The starting design is a 90-residue minibinder that lays its second and third helices, and the loop between them, against the bacterial addiction module toxin RelE.

Target sequence: MNVISRKRLIAFWRLHPDARTPLAAWFGELRKAKWPDTAEVKRRYPSAGFVGRDRIVFNIKGNKYRLVVRYRPPVVFIRFVGTHAEYDRIDAATV

Starting binder sequence: QILKPGDVKDFIKELKKIAKENGMIANAAYNPDKRAIGLKVLFKGNTIVAEDYLEFLQKVVALQDAGVDVDDMRPLILHIHDFVMEYLNQ

Here is the predicted structure of the unmutated complex.
């Protein structure tokens, strides 16, 4: 899938170096993915949350970090990456 | 949805507006033989020419892989996506 934008992940892991390996792995997997529907997302990422019509919330490095995407195959937009506390202050359905 | 000539005109008008608002110059043309929207986008000194939406996305990702920050292209990509999915069903 076409994941936009890697820059958001790079900016985040410069501030949080322990996020780099898991975020890079996530990005690499999503870019190679040819998933037909959200059921395959749930099989690959069982802890993923589905919010609103088109948002998916991924847990990164256990529960430490949250990654919110707008899931619109063949494109995936990165909307948010942050700590658990930062995530609690946003509305994942609308970010 | 059934694609009407006015729908293409409205799409292109909004495409140009979104592009200008996000540091791009964009135009499009509908190819009825292929049921595809051709795209030309100038962004950060790069020219993207594509015959359909999938080719356009692949070229945007290629710019990203080359180190170009493509984050500002998101509103344009979403506008194209919504048009393709609503009218071209591909």
């Amino acid at each position: 899938m076409n994941v936009i934008s890697r820059k958001r992940l790079i900016a985040f892991w410069r501030l949080h170096p322990d996020a780099r390996t898991p975020l890079a792995a996530w990005f690499g997997e999503l870019r190679k993915a040819k998933w037909p529907d959200t059921a395959e997302v749930k099989r690959r990422y069982p802890s993923a949350g589905f919010v609103g019509r088109d948002r998916i919330v991924f847990n990164i490095k256990g529960n430490k970090y949250r990654l919110v995407v707008r899931y619109r195959p063949p494109v995936v937009f990165i909307r948010f990456v942050g700590t658990h506390a930062e995530y609690d202050r946003i509305d994942a359905a609308t970010v | 949805q059934i694609l009407k000539p006015g729908d293409v005109k409205d799409f292109i008008k909004e495409l140009k507006k979104i592009a200008k608002e996000n540091g791009m110059i964009a135009n499009a043309a509908y190819n009825p033989d292929k049921r595809a929207i051709g795209l030309k986008v100038l962004f950060k000194g790069n020219t993207i020419v594509a015959e359909d939406y999938l080719e356009f996305l692949q070229k945007v990702v290629a710019l990203q892989d080359a180190g170009v920050d493509v984050d500002d292209m998101r509103p344009l990509i979403l506008h194209i996506h919504d048009f393709v999915m609503e009218y071209l069903n591909q």

The helices cover strand residues of the target, including N2, I4, V75 and F77, along with P74 in a loop. Around this patch the target is strongly basic, and its K7, R8, R31 and R72 each pair with a binder aspartate. The structures, and every effect on binding described here, are computational predictions rather than measurements.

The first variant is Q58->V + D82->E + M85->S. Binder Q58 grazes target N2, D82 forms a salt bridge with target R72, and M85 just reaches target P74 and P73. We'd expect binding to be weaker than for the running best, which is the starting design. The variant has no reliable placement on the target, so there are no new contacts to read, and no single change can be blamed.

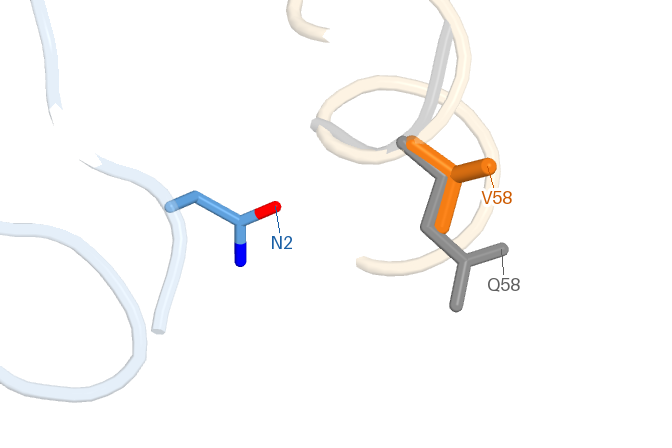
Q58->V near target N2, laid onto the earlier pose, with the old side chain gray, the new one orange and the target blue. Each close-up shows one of several predicted models, with close polar atoms joined by dashes; the text goes by what most predictions agree on, which may be fewer bonds.

In D69->P + D71->R + H81->R, the two binder aspartates start out paired with target K7 and R8, and H81 rests on target R72. This form is predicted to perform worse than the running best, and its position is uncertain. Removing acids and adding arginines beside so basic a surface is plausibly repulsive, though the proline could also disturb the loop.

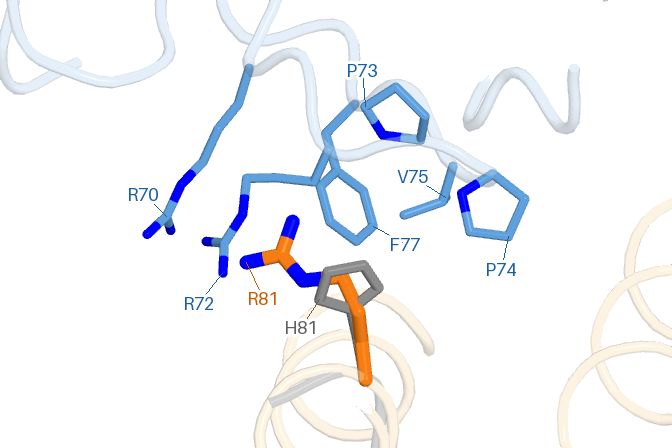
H81->R on the earlier pose, with target R70, R72 and F77.

D65->N swaps the acid that pairs with target R31 for its amide. One would expect this variant to bind about as tightly as the running best, which stays in place. N65 only brushes R31, suggesting that this salt bridge contributes little.

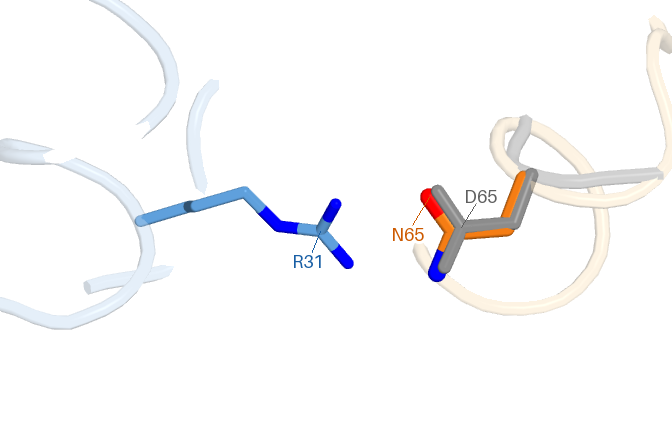
D65->N beside target R31.

D71->N makes the same swap where the binder lies against target S5 and pairs with R8. With this change, the complex is predicted to be less stable. No dependable pose emerges, but since the side chain keeps nearly the same shape, the lost charge is the likely cause.

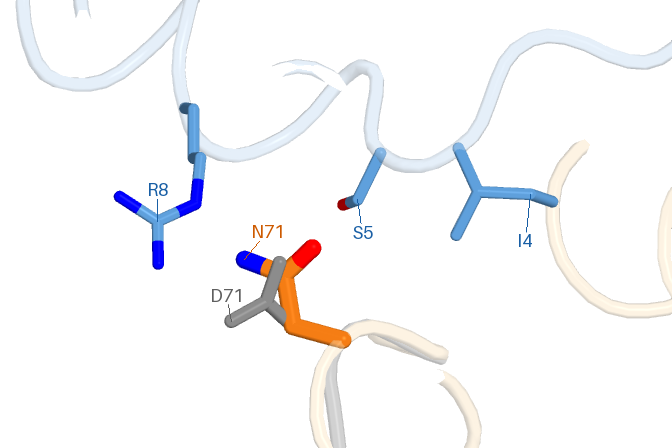
D71->N on the earlier pose, with target I4, S5 and R8.

L57->I alters a helix 2 leucine nestled against target N2, P74 and V75. The variant is modelled as a weaker binder than the running best, with no trustworthy contacts. Isoleucine is similarly hydrophobic but branches closer to the backbone, so shape probably matters here.

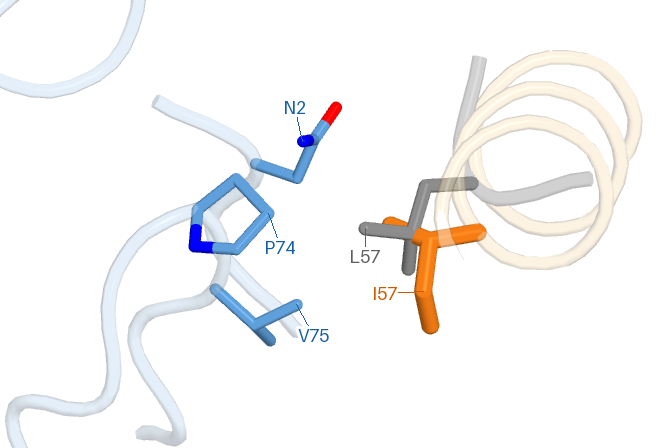
L57->I among target N2, P74 and V75.

I77->L makes the reverse exchange on helix 3, where binder I77 leans on target F77. We'd expect weaker binding than the running best's. The binder's placement is unresolved, so a poorer fit against the aromatic ring is only a guess.

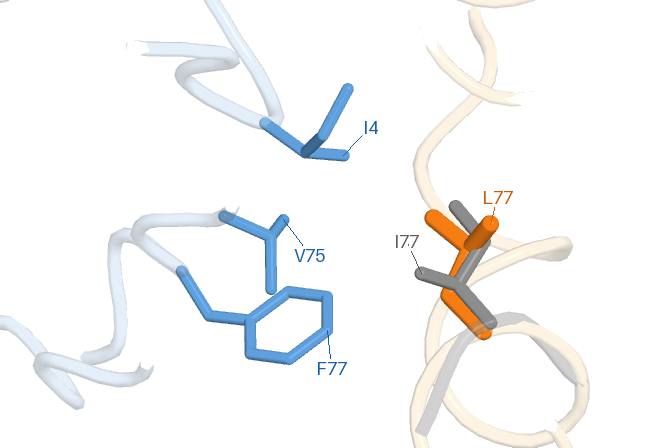
I77->L on the earlier pose, with target I4, V75 and F77.

D71->E lengthens the acid that meets target S5 and R8. This form is computed to perform worse than the running best, and it settles into no clear pose. The charge is intact, which suggests that in these surroundings the reach of the carboxylate matters too.

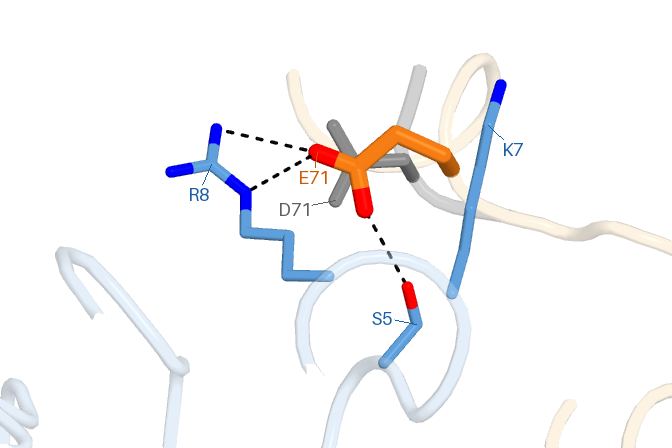
D71->E with target S5, K7 and R8.

Q58->M + I77->S + L78->F changes the binder's glancing contact with target N2 and two residues lying on target F77, of which L78 also meets R70. One would expect this variant to bind more weakly than the running best. Its geometry is uncertain. Serine may give up hydrophobic contact and phenylalanine may crowd its neighbours, but the effects can't be separated.

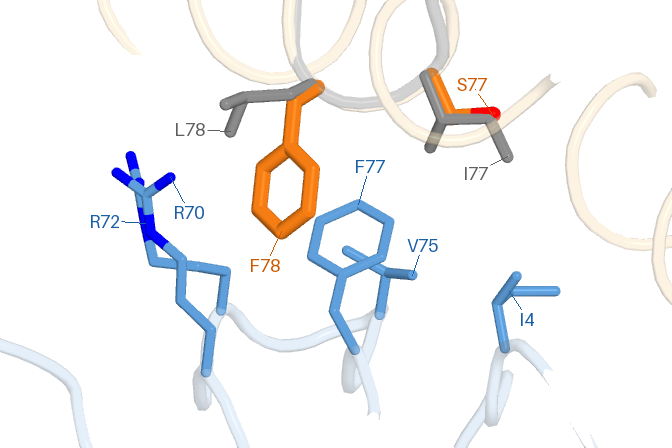
I77->S + L78->F on the earlier pose, with target R70, R72, V75 and F77.

M85->L replaces the methionine that skims target P73 and P74. If the binder acquires it, the complex is expected to be less stable. There is no firm pose to inspect, and so faint an original contact doesn't explain the loss.

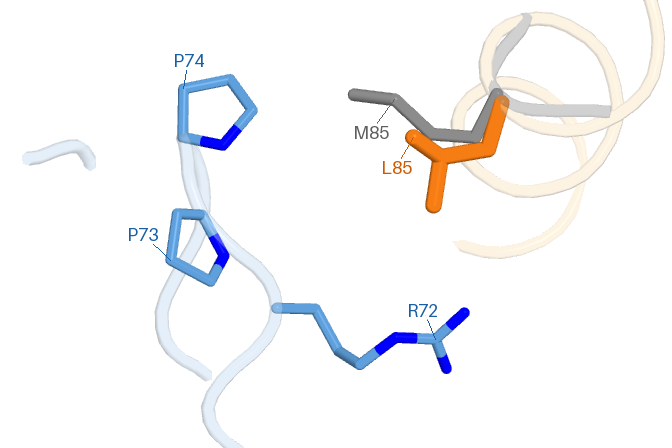
M85->L on the earlier pose, near target R72, P73 and P74.

Y53->I + L57->T + D69->E involves the tyrosine on target P74, the leucine on N2, P74 and V75, and the loop acid paired with K7. This variant is predicted to be a weaker binder than the running best and can't be placed reliably. Smaller, beta-branched side chains may cover the P74 region poorly, although the longer acid could contribute as well.

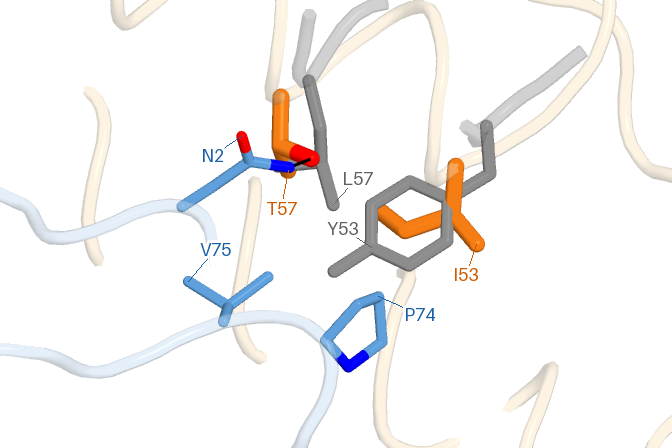
Y53->I + L57->T with target N2, P74 and V75.

R74->M replaces a binder arginine that lies against target I4 and F77 and hydrogen-bonds to the backbone of I78, with its charge close to target R8 and R79. We'd expect binding to be far stronger than the running best's. M74 sits against F77 and R79, while the hydrogen bond goes, as do the contacts that this position and binder V70 made with I4. The likely gain is relief from repulsion: methionine keeps a long, flexible chain for packing without bringing a positive charge near two arginines. That apparently outweighs the lost hydrogen bond, and this variant becomes the running best.

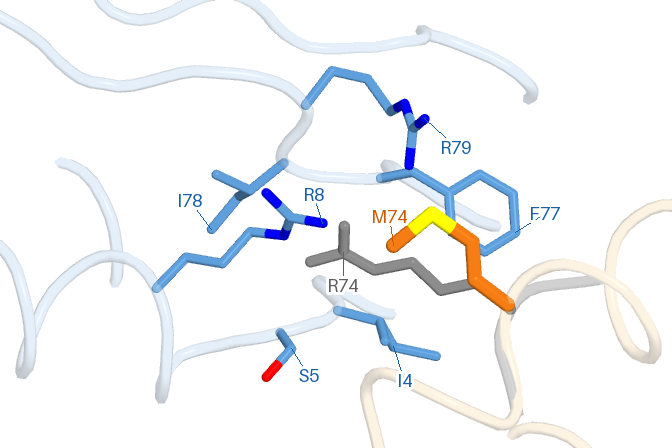
R74->M with target I4, R8, F77, I78 and R79.

On that background, H81->E puts an acid where the histidine rests on target R72. This form is predicted to perform far worse than the running best. E81 does form salt bridges with target R70 and R72 and touches F77, and the binder gains contacts with I4 and S5 elsewhere. However, binder D82 loses its bridge to R72, and L57 leaves target N2. The adjacent acids may compete for one arginine, but the contacts don't account for so large a drop.

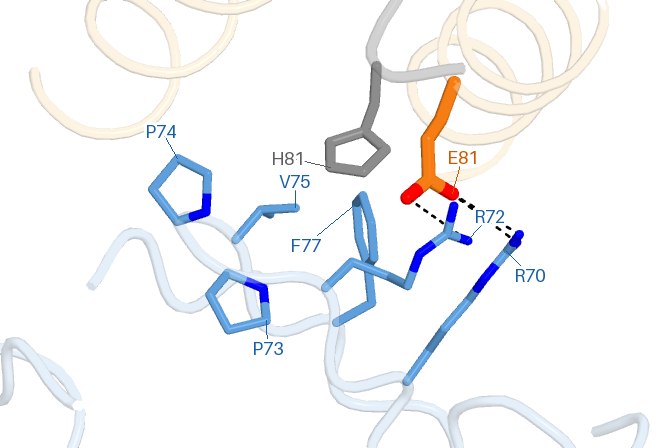
H81->E with target R70, R72 and F77.

V61->I + D71->E + H81->N changes the valine on target N2, the aspartate on S5 and R8, and the histidine on R72. One would expect this variant to bind more tightly than the running best, and all three changes are carried forward with M74. I61 reaches target I4 as well as N2, E71 pairs with both R8 and R79, and N81 only skirts the stretch from R72 to V75. Binder L78 picks up R72, while L57 lets go of V75.

D71->E was unfavorable alone, when binder R74 was still present. Perhaps replacing that arginine lets the longer acid reach target R79, or perhaps the other two changes supply the gain. This variant can't distinguish the two readings.

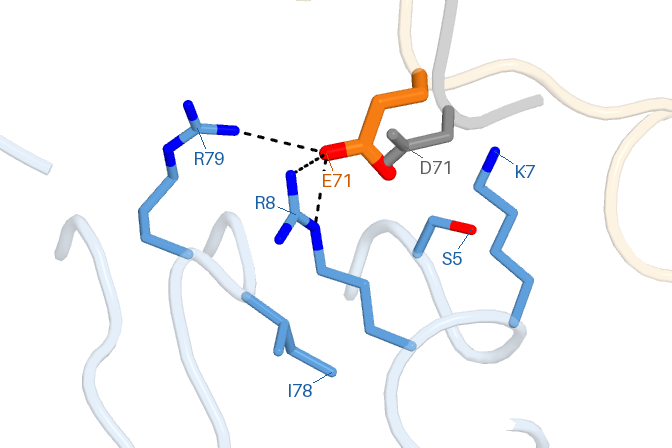
D71->E with target S5, R8 and R79.

Y53->H + D65->A + N81->L alters the ring on target P74, the acid paired with R31, and the lightly engaged asparagine. With these changes, the complex is predicted to be less stable than the running best's. Neither H53 nor A65 keeps a persistent contact, while L81 meets target V75. Some packing is gained elsewhere, but binder L54 leaves P74, L57 leaves N2, and E71 loses its bridge to R79. Since position 65 tolerated losing its charge earlier, uncovering P74 is a reasonable suspect, though it isn't tested separately here.

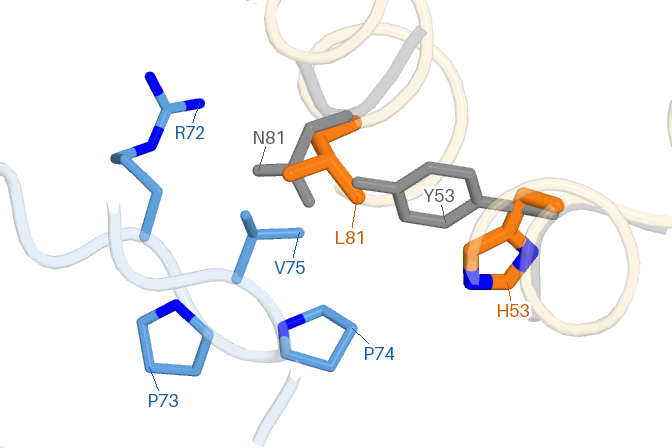
Y53->H + N81->L with target R72, P73, P74 and V75.

Q64->W replaces a glutamine that hydrogen-bonds to the target backbone at V3 and R6. The variant is modelled as a far weaker binder than the running best, with no credible pose. A glutamine amide can both donate and accept hydrogen bonds. The bulky indole can't reproduce that pairing and probably doesn't fit so close to the main chain.

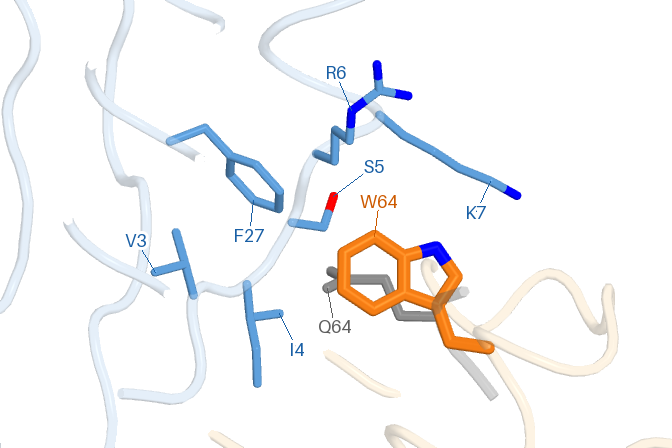
Q64->W with target V3 through K7 and F27.

D65->E extends the acid paired with target R31. We'd expect binding on par with the running best's, and D65 is retained. E65 has no lasting target contact. Binder Q64 trades its bond to the R6 backbone for one to S5, E71 touches S5 but loses R79, and L78 leaves R70. As with the asparagine, the R31 bridge looks dispensable.

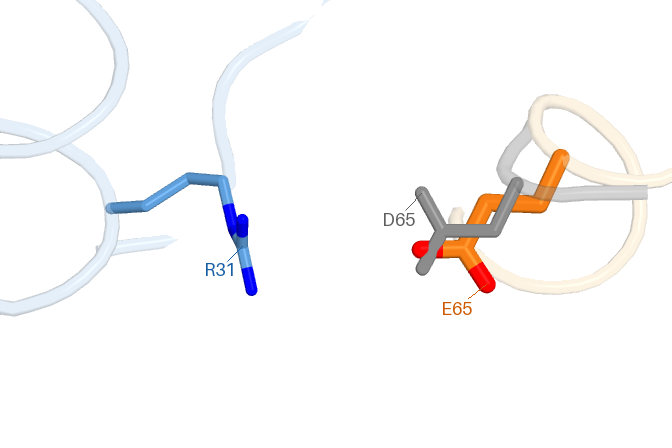
D65->E beside target R31.

Y53->F removes the hydroxyl from the tyrosine lying on target P74. This form is predicted to perform worse than the running best. F53 lies on target V75 instead, binder L57 also gains V75, and N81 hydrogen-bonds to the backbone of R72. The hydroxyl may help keep the ring over the proline, which would fit the losses in the combined variants carrying isoleucine or histidine here.

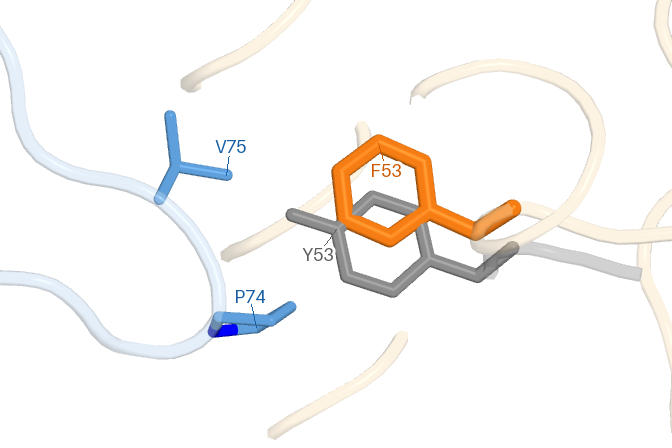
Y53->F with target P74 and V75.

The best design overall is V61->I + D71->E + R74->M + H81->N. It has a confidently modelled interface and is predicted to bind far better than the starting design.

Its sequence: QILKPGDVKDFIKELKKIAKENGMIANAAYNPDKRAIGLKVLFKGNTIVAEDYLEFLQKVIALQDAGVDVEDMMPLILHINDFVMEYLNQ

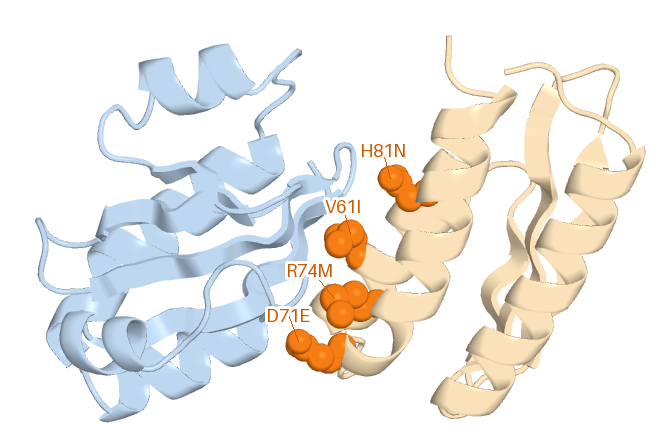
The whole complex, with the target pale blue, the binder pale orange, and the side chains of V61->I + D71->E + R74->M + H81->N as orange spheres.

Against RelE, the predictions favor a hydrophobic centre with carefully placed acids around it. On binder helix 3, M74, I77 and L78 gather on target F77, and the clearest lesson is to use an uncharged packing residue at position 74, beside target R8 and R79. On helix 2, Y53, L54 and L57 cover target P74, I61 spans N2 and I4, and Q64 offers an amide to the target backbone. Shape appears to count, since even conservative changes at binder positions 53, 57, 77 and 85 weaken predicted binding.

The favored acids are binder D69 facing target K7, D82 facing R72, and one at position 71 facing R8, where glutamate also reaches R79 in the best design. Position 65 accepts asparagine or glutamate, and position 81 is neutral and polar in the better designs. The predictions argue against positive charge near the target's arginines, a bulky ring at 64 and glutamate at 81, where extra salt bridges come with much weaker expected binding even on this basic surface.